# Fitting a nanobody to a hydrophobic patch on a polyhydroxyalkanoic acid system protein

The surface this nanobody covers is mostly helical. A cluster of phenylalanines and a leucine forms an oily patch, with polar and charged residues farther along the helix and an arginine on a nearby strand. The target is a polyhydroxyalkanoic acid system protein from Gammaproteobacteria, possibly a single domain of it.

Target sequence: MSQISVERSHSLGLETARAKVGALAEKLTRDYGVECRWEGDTLQFSRTGVDGRIEVGEDKVRVDATLGFFFSALSSQIEHEIEKKLDKALQA

Starting nanobody (VHH): QVQLQESGGGLVQAGGSLRLSCAASGSIPSEYDLTWYRQAPGKQREWVATMAPDDFALYASSVEGRFTLSRDNAKNTVYLQMNSLKPEDTAVYYCNLLTRRGNYWGQGTQVTVSS

Modelled complex:
């Protein structure tokens, strides 16, 4: 079982960053069947083999995820994809 | 106790398509990662794409949008559909099966993309 932690700074402010993360959540649901649920400014996400959260703040976004056996073998690739998607989501 | 056989490689013109197959035989468990790697002459082996349980698929940036994984569970076969091929896709393609019991490799199939 592997852990992923990725953090990015932003200058969008909480409301805009939350909206951007919400759009990412809709894409994850559509593309990967990930279930997403907001708890305050933290988005909880899960599917078989992947559980995690995205914490949205005024100037930072942090992703933490726990990977099951078959997804742990992909941990580097999944972390890289998370970094790419966050970087894209937090632009402008 | 698992044997893998790649097939579908060959010579193709740039812009063309090929479909690789990785057929598994033996005692194949219901859950596994099937990964395609490739190795060009003089280069390190490169991860291409992985099919994980519940049809989760992840692709290397260099092939995303051009390559697609699919699975036929009745035949114990995973396919790699390769479209819009480029000369830099030229390599020996290997499939790998990761299970809870072991890690198994095929012998590879050559893909050559001419310009």
């Amino acid at each position: 079982m592997s852990q992923i932690s990725v953090e990015r700074s932003h200058s969008l402010g909480l409301e805009t960053a939350r909206a951007k993360v919400g759009a990412l959540a809709e894409k994850l649901t559509r593309d990967y069947g990930v279930e997403c649920r907001w708890e305050g400014d933290t988005l909880q996400f899960s599917r078989t083999g992947v559980d995690g959260r995205i914490e949205v703040g005024e100037d930072k976004v942090r992703v933490d995820a726990t990977l099951g056996f078959f997804f742990s073998a992909l941990s580097s690739q999944i972390e890289h994809e998370i970094e790419k998607k966050l970087d894209k989501a937090l632009q402008a | 106790q698992v044997q893998l056989q790649e097939s579908g490689g060959g010579l193709v013109q740039a812009g063309g398509s090929l479909r690789l197959s990785c057929a598994a035989s033996g005692s194949i468990p219901s859950e596994y990662d099937l990964t395609w790697y490739r190795q060009a002459p003089g280069k390190q082996r490169e991860w291409v794409a992985t099919m994980a349980p519940d049809d989760f698929a992840l692709y290397a940036s260099s092939v995303e949008g051009r390559f697609t994984l699919s699975r036929d569970n009745a035949k114990n076969t995973v396919y790699l559909q390769m479209n819009s091929l480029k000369p830099e896709d030229t390599a020996v393609y290997y499939c790998n099966l990761l299970t809870r019991r072991g890690n198994y490799w095929g012998q590879g199939t050559q893909v050559t993309v001419s310009s």

Nothing here is measured at the bench: the structures are predictions, and each effect is judged from how a model rates the interface. Residues are numbered sequentially along each chain, without an antibody numbering scheme.

In the starting complex, the target's Phe70 is surrounded by the binder's Glu31 and Asp33 from CDR1, Pro53 from CDR2 and Arg100 from CDR3, which also reaches Phe69. From CDR2, Thr50 lies against target Leu74, Ala52 against Phe71, and Leu58 against Gln77 and Ile78. Binder Phe56 rests on the target's Tyr32, Arg47 and Phe71, while binder Asp54 forms a salt bridge with Arg47.

Each variant is built on, and compared with, the best design so far, called the baseline. Both chains start with a Tyr32, so keep an eye on which is meant.

## The loops around target Phe70

With Y32D/P53G/Y59K, predicted affinity falls sharply. In the baseline, binder Pro53 sits against target Phe70, binder Tyr32 only grazes that ring, and Tyr59 in CDR2 has no consistent partner. The variant cannot be placed on the target with confidence, so there are no new contacts to read. Glycine removes a packing surface and loosens the loop, while the other edits trade aromatic rings for charges. Any of these could contribute, and all are dropped.

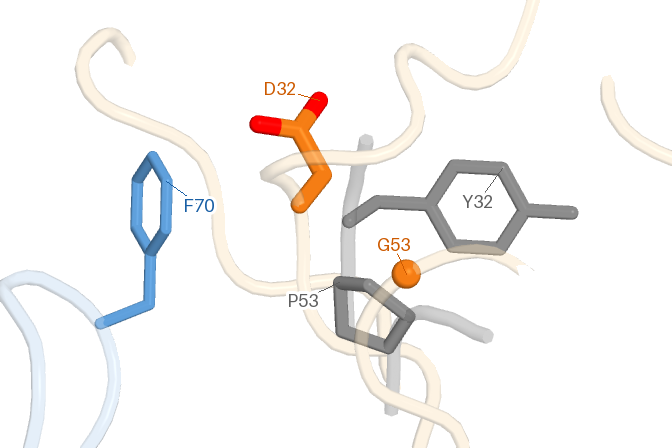
P53G and Y32D beside target Phe70, with old side chains in gray, new ones in orange and target residues in blue. These views use one predicted model apiece and draw its polar contacts as dashes; the discussion ignores those that don't recur across predictions.

Y32K on its own is expected to make a weaker binder. Lysine at this CDR1 position brushes target Phe70 as lightly as tyrosine does, so the contacts do not explain the loss. The tyrosine may help support the starting loop conformation, and it stays in the baseline.

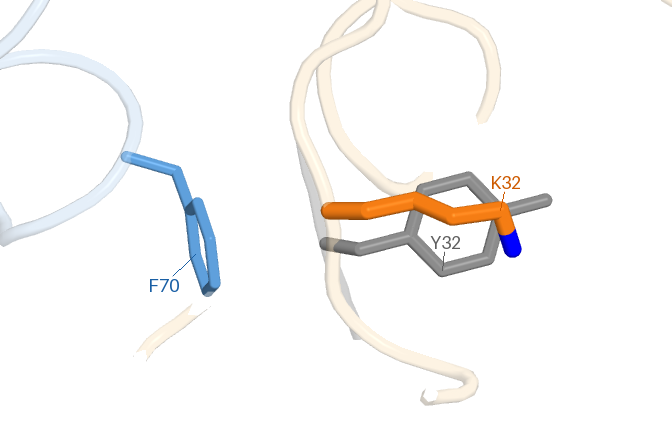
Y32K on the binder, shown with target Phe70.

D33M/R100L leaves predicted affinity about level. Binder Met33 keeps the aspartate's contact with target Phe70 and extends to Leu74, while Leu100 covers Phe69 and Phe70 as the arginine does. Binder Leu98 also picks up Phe70, but Leu58 loses Gln77. Swapping charges for hydrophobic groups looks sensible on this patch, yet arginine's long stem may already supply much of what leucine offers. Neither edit is kept.

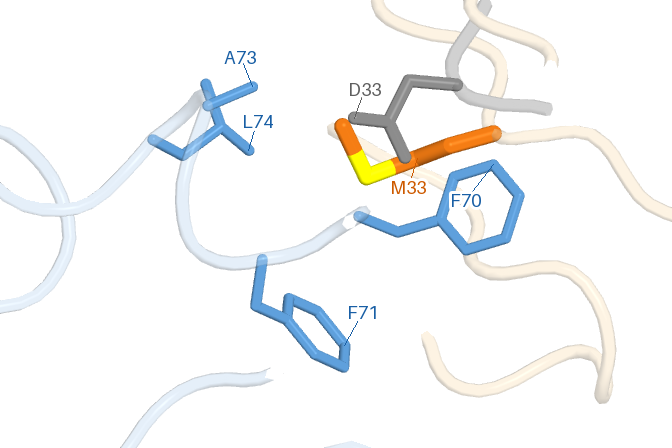
D33M with target Phe70, Phe71, Ala73 and Leu74.

## CDR2 along the helix and its neighbors

L58R is expected to be a much weaker binder. The original leucine lies against target Gln77 and Ile78, and with arginine in its place the model finds no reliable binding arrangement. A likely reason is that leucine suits the nonpolar surface of Ile78, whereas arginine brings a bulky charged group that needs water or a well-placed partner. Leu58 stays.

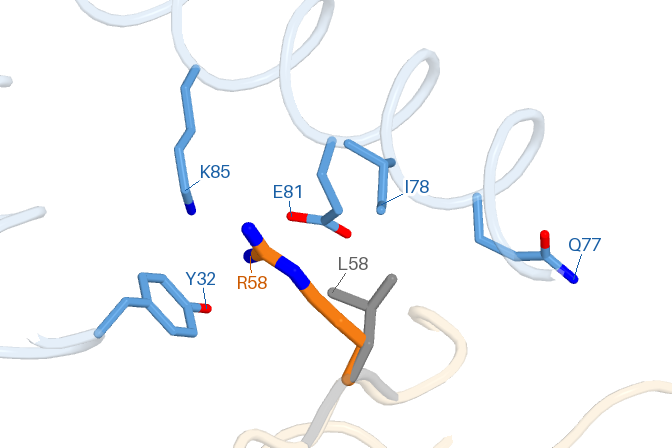
L58R superimposed on the baseline pose, with target Tyr32, Gln77, Ile78, Glu81 and Lys85.

For D33N/F56L/R100L, predicted affinity is essentially unchanged. Binder Asn33 stays against target Phe70 and adds a hydrogen bond to its backbone. Leu56 retains the phenylalanine's contacts with target Tyr32, Arg47 and Phe71, and Leu100 retains those of the arginine.

Farther along, binder Ser61 gains a hydrogen bond to target Glu81 and framework Glu64 is no longer close to that like charge, but Leu58 comes away from Gln77 and Ile78. The gains and losses may cancel, and the baseline remains the starting design.

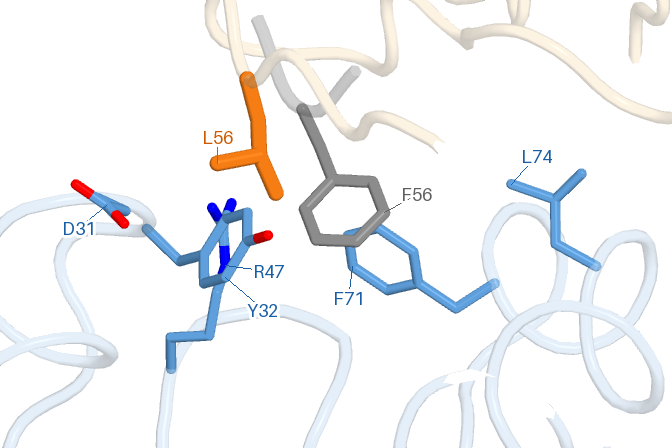
F56L among target Asp31, Tyr32, Arg47, Phe71 and Leu74.

Predicted affinity falls with T50F/T99D. Binder Thr50 contacts target Leu74, and the phenylalanine reaches Phe71 as well, while framework Trp47 gains Leu74. In CDR3, Asp99 skims Phe69 and Phe70 just as threonine does. Extra contact evidently does not guarantee a better fit. The ring may crowd the interface, or the new charge may be unwelcome near the aromatic patch, and the pair is discarded without settling which.

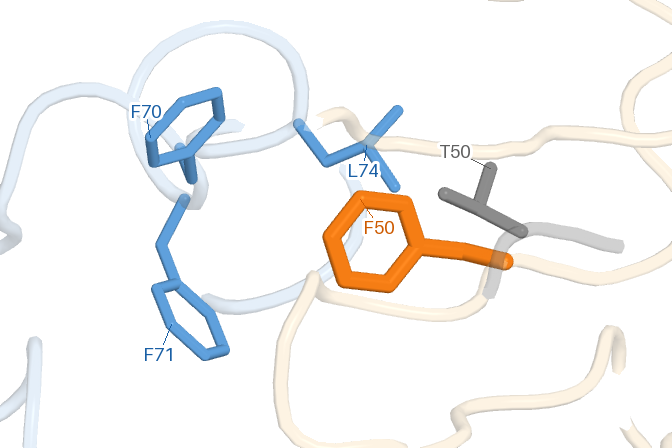
T50F with target Phe70, Phe71 and Leu74.

T50S makes no appreciable difference to predicted affinity. Serine still touches target Leu74 despite lacking threonine's methyl group, which suggests that the methyl contributes little here. The baseline keeps threonine.

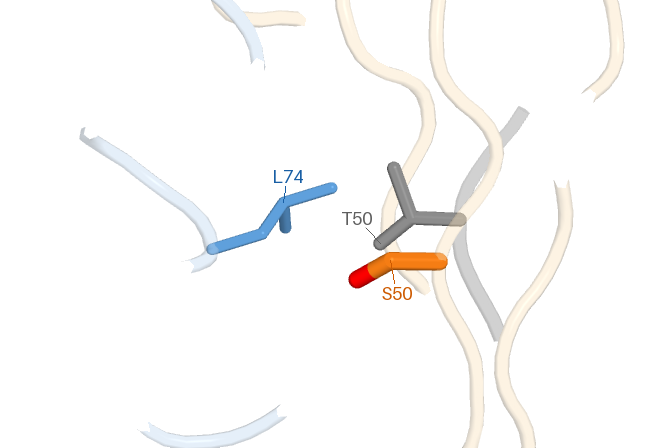
T50S next to target Leu74.

D33N/A57I is expected to be a stronger binder, and it becomes the baseline. Like aspartate, binder Asn33 lies against target Phe70, but it also forms a hydrogen bond to that residue's backbone. Its neutral amide can donate a hydrogen bond, which a charged aspartate cannot, and should be easier to bury beside a ring.

In CDR2, Ile57 has only the glancing contact with target Tyr32 that alanine has. The hydrogen bond is the visible change, but it also appears in the neutral D33N/F56L/R100L variant, so the gain belongs to the pair.

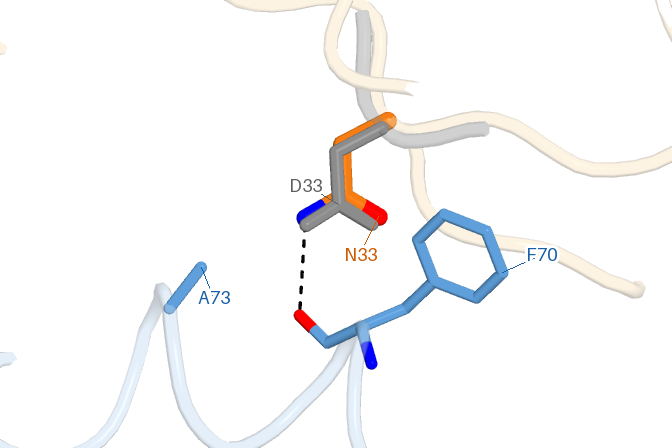
D33N beside target Phe70 and Ala73.

Adding T50Y lowers predicted affinity. The tyrosine keeps threonine's contact with target Leu74 and makes a hydrogen bond to the Phe70 backbone, while binder Leu58 loses Gln77. Because this is a single edit, it gives firmer support to the idea that a ring is too large at position 50, even when it finds a polar partner. It is not carried forward.

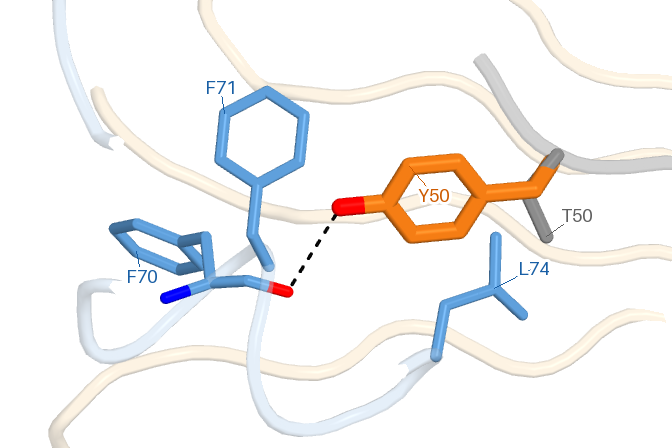
T50Y with target Phe70, Phe71 and Leu74.

## The rim of the interface

The I57D variant is expected to be a weaker binder. Both side chains make only marginal contact with target Tyr32, so direct packing offers no explanation. Isoleucine might favor the local CDR2 conformation, or another negative charge might be costly near the binder's Asp54 and Asp55. Ile57 is retained.

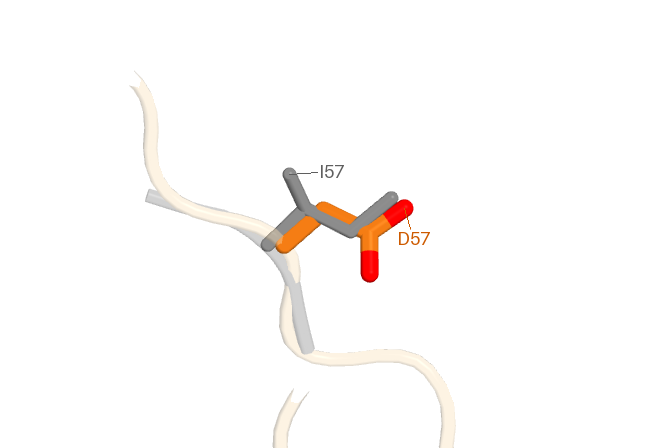
I57D on the binder, with no target residue close enough to be drawn.

Predicted affinity holds steady with T99V. Valine has nearly the shape of threonine and remains at the fringe of target Phe69 and Phe70. Elsewhere, binder Phe56 gains contact with Leu74, to no evident benefit. The hydroxyl at this CDR3 position seems to matter little, and the edit is left out.

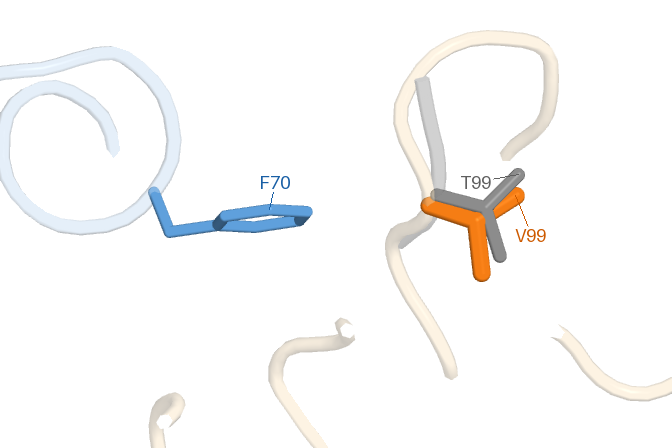
T99V near target Phe70.

## The loops facing target Phe70, Phe71 and Leu74

Y32E/P53Y brings a large fall in predicted affinity. Binder Tyr53 contacts target Phe70 as proline does, and Glu32 remains peripheral to that ring. The broader changes lie elsewhere: binder Trp47 and Ser61 engage target Glu81, the latter through hydrogen bonds, and Glu64 no longer sits near it. Meanwhile, Leu58 loses Gln77 and Leu98 loses Phe69.

One reading is that new polar contacts at the edge cannot make up for poorer seating on the patch. Either edit could be responsible, and both are dropped.

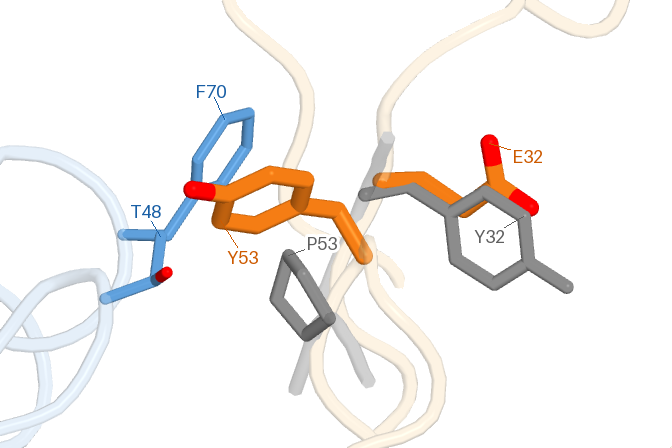
P53Y and Y32E with target Thr48 and Phe70.

Y32K/A52I/P53L raises predicted affinity, and all three edits enter the baseline. Where binder Ala52 reaches only target Phe71, isoleucine spans Phe70, Phe71 and Leu74. Leu53 adds Phe71 to proline's contact with Phe70. Binder Asp55 also gains a salt bridge to target Arg47, and Leu58 trades Gln77 for Leu74.

Branched aliphatic side chains plausibly fill the space around the target's rings better than alanine and proline do. Lys32 still only brushes Phe70 and is unfavorable when tried alone, so the CDR2 pair is the likelier source of the gain, although neither member is tested separately.

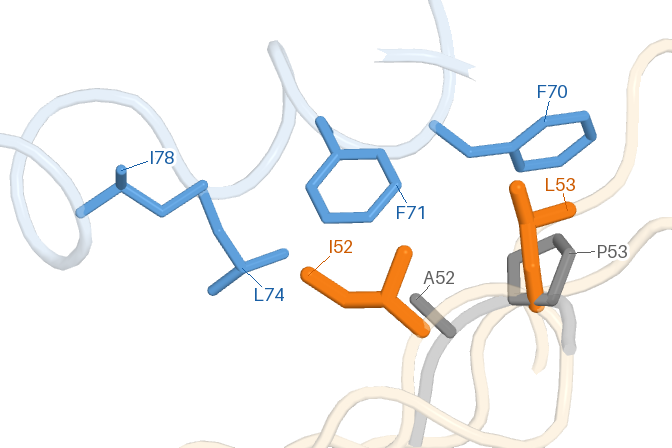
A52I and P53L with target Phe70, Phe71, Leu74 and Ile78.

## CDR2 from target Phe71 to Glu81

With T50W/F56R, the nanobody is expected to be a far weaker binder. In the baseline, its Thr50 meets target Leu74 and its Phe56 rests on target Tyr32 and Phe71. The variant has no dependable docked structure. Tryptophan would fit the pattern of rings faring poorly at position 50, while arginine puts a positive charge on a hydrophobic surface near target Arg47. Both are plausible liabilities, and neither is kept.

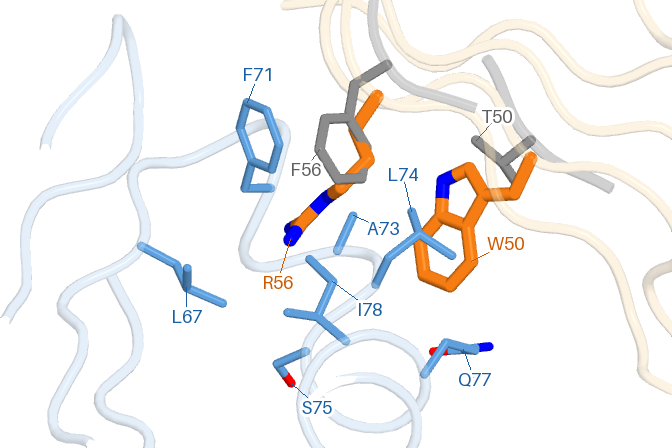
T50W and F56R overlaid on the baseline pose, with target Leu67, Phe71, Ala73, Leu74, Ser75, Gln77 and Ile78.

Predicted affinity also falls steeply for F56Y/L58S/T99E. Before the edits, binder Phe56 covers target Tyr32 and Phe71, Leu58 touches Leu74, and Thr99 sits at the margin of Phe69 and Phe70. Afterward, the model cannot settle on a convincing complex. Each edit adds polarity near nonpolar target surface. Losing Leu58 is a reasonable suspect given L58R, but the combination cannot isolate it, and the baseline stands.

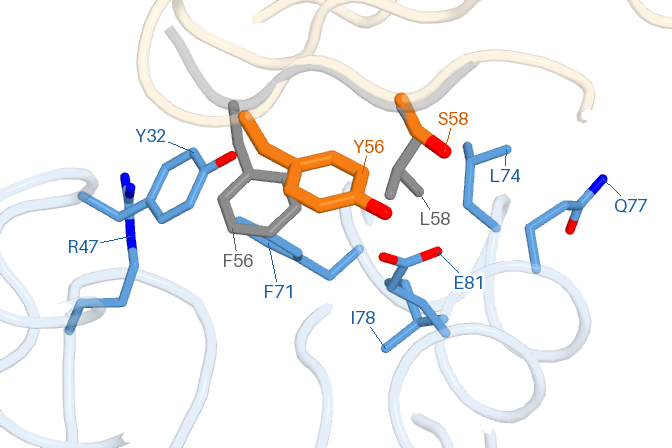
F56Y and L58S placed on the baseline pose, with target Tyr32, Arg47, Phe71, Leu74, Gln77, Ile78 and Glu81.

T50A is expected to give a stronger binder and is carried forward. Alanine preserves the contact with target Leu74, while binder Leu58 moves off Leu74 and onto Gln77 and Glu81.

The position appears to suit a side chain that is both small and nonpolar. Serine reduces the size but keeps a hydroxyl and is neutral, whereas every variant with a ring here fares worse. Those comparisons come from earlier baselines, so the new neighbor Ile52 may also influence the preference.

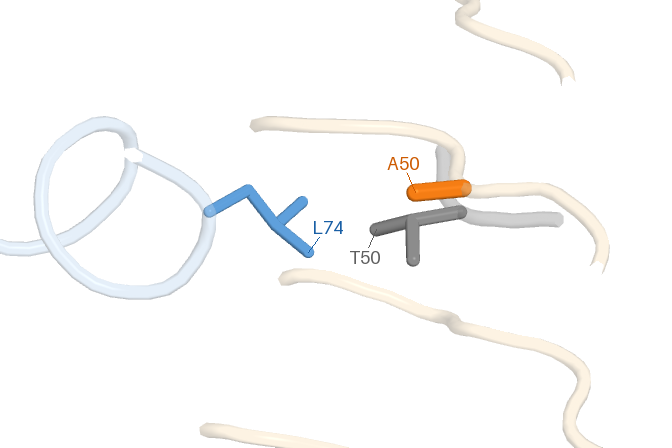
T50A beside target Leu74.

L58K sends predicted affinity sharply down. Binder Leu58 lies across target Gln77, Ile78 and Glu81, but lysine keeps only a faint contact with Glu81 and forms no salt bridge there. Framework Glu64 loses its salt bridge to target Lys84, along with its unfavorable closeness to Glu81. As with arginine, a nearby acid does not seem to compensate for lost hydrophobic packing, so leucine remains.

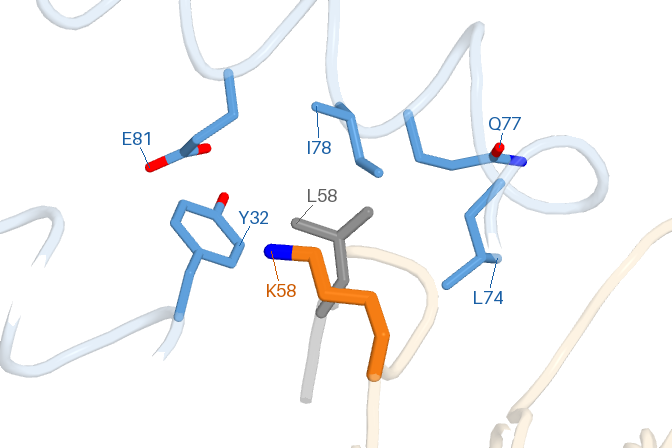
L58K with target Tyr32, Leu74, Gln77, Ile78 and Glu81.

D55S/L58S/L98G is expected to be a much weaker binder. Binder Ser55 loses the aspartate's salt bridge to target Arg47. Ser58 touches Glu81 and forms a hydrogen bond with it, but gives up Gln77 and Ile78. In CDR3, Gly98 loses the leucine's contact with Phe69 and merely skims Phe70.

The whole nanobody shifts. Its Trp47 leaves target Leu74 for His80, and Tyr59 makes a backbone hydrogen bond with His80. Binder Glu31 loses Phe70, while Asn33 gains Leu74 but loses its hydrogen bond to the Phe70 backbone. Trimming several anchors at once probably lets the binder slide, and these edits are discarded.

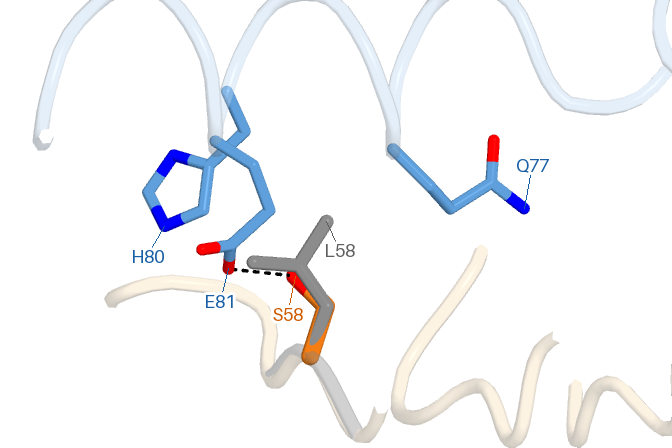
L58S with target Gln77, His80 and Glu81, the earlier binder superimposed on the new pose.

## The resulting design

The best design carries Y32K/D33N/T50A/A52I/P53L/A57I. It is expected to be a much stronger binder than the starting nanobody, and its interface is predicted with confidence.

Final sequence: QVQLQESGGGLVQAGGSLRLSCAASGSIPSEKNLTWYRQAPGKQREWVAAMILDDFILYASSVEGRFTLSRDNAKNTVYLQMNSLKPEDTAVYYCNLLTRRGNYWGQGTQVTVSS

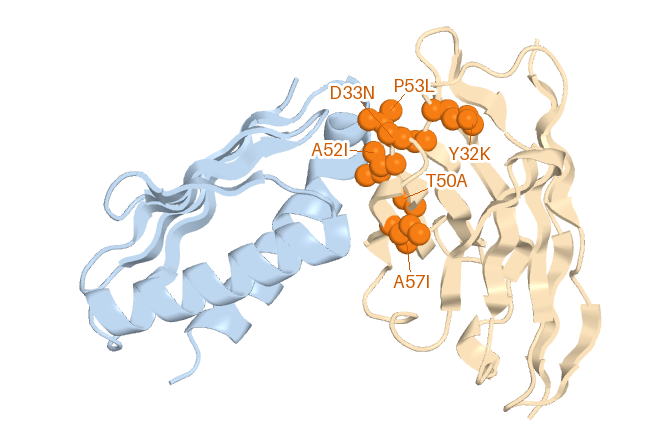
The whole final complex, with the target in pale blue, the binder in pale orange and side chains that differ from the start as orange spheres.

## What this target wants from a binder

The predictions favor close hydrophobic packing over target Phe70, Phe71 and Leu74. On the binder, that means a small nonpolar alanine at 50, branched aliphatic side chains at 52 and 53, and a hydrophobic residue at 56 against target Tyr32 and Phe71. Leucine at 58 continues the packing toward Gln77, Ile78 and Glu81, and every variant replacing it has far lower predicted affinity. Leu98 and Arg100 cover the Phe69 side, while framework Trp47 lies on Leu74 and Gln77.

The favored design surrounds this core with a few polar contacts: binder Asn33 to the Phe70 backbone, Asp55 to target Arg47, and Glu64 to Lys84. Their individual contributions are not isolated.

The predictions argue against rings at binder position 50, charged or small polar residues at 58, and aspartate at 57. They favor keeping the hydrophobic core well seated over adding hydrogen bonds at its expense.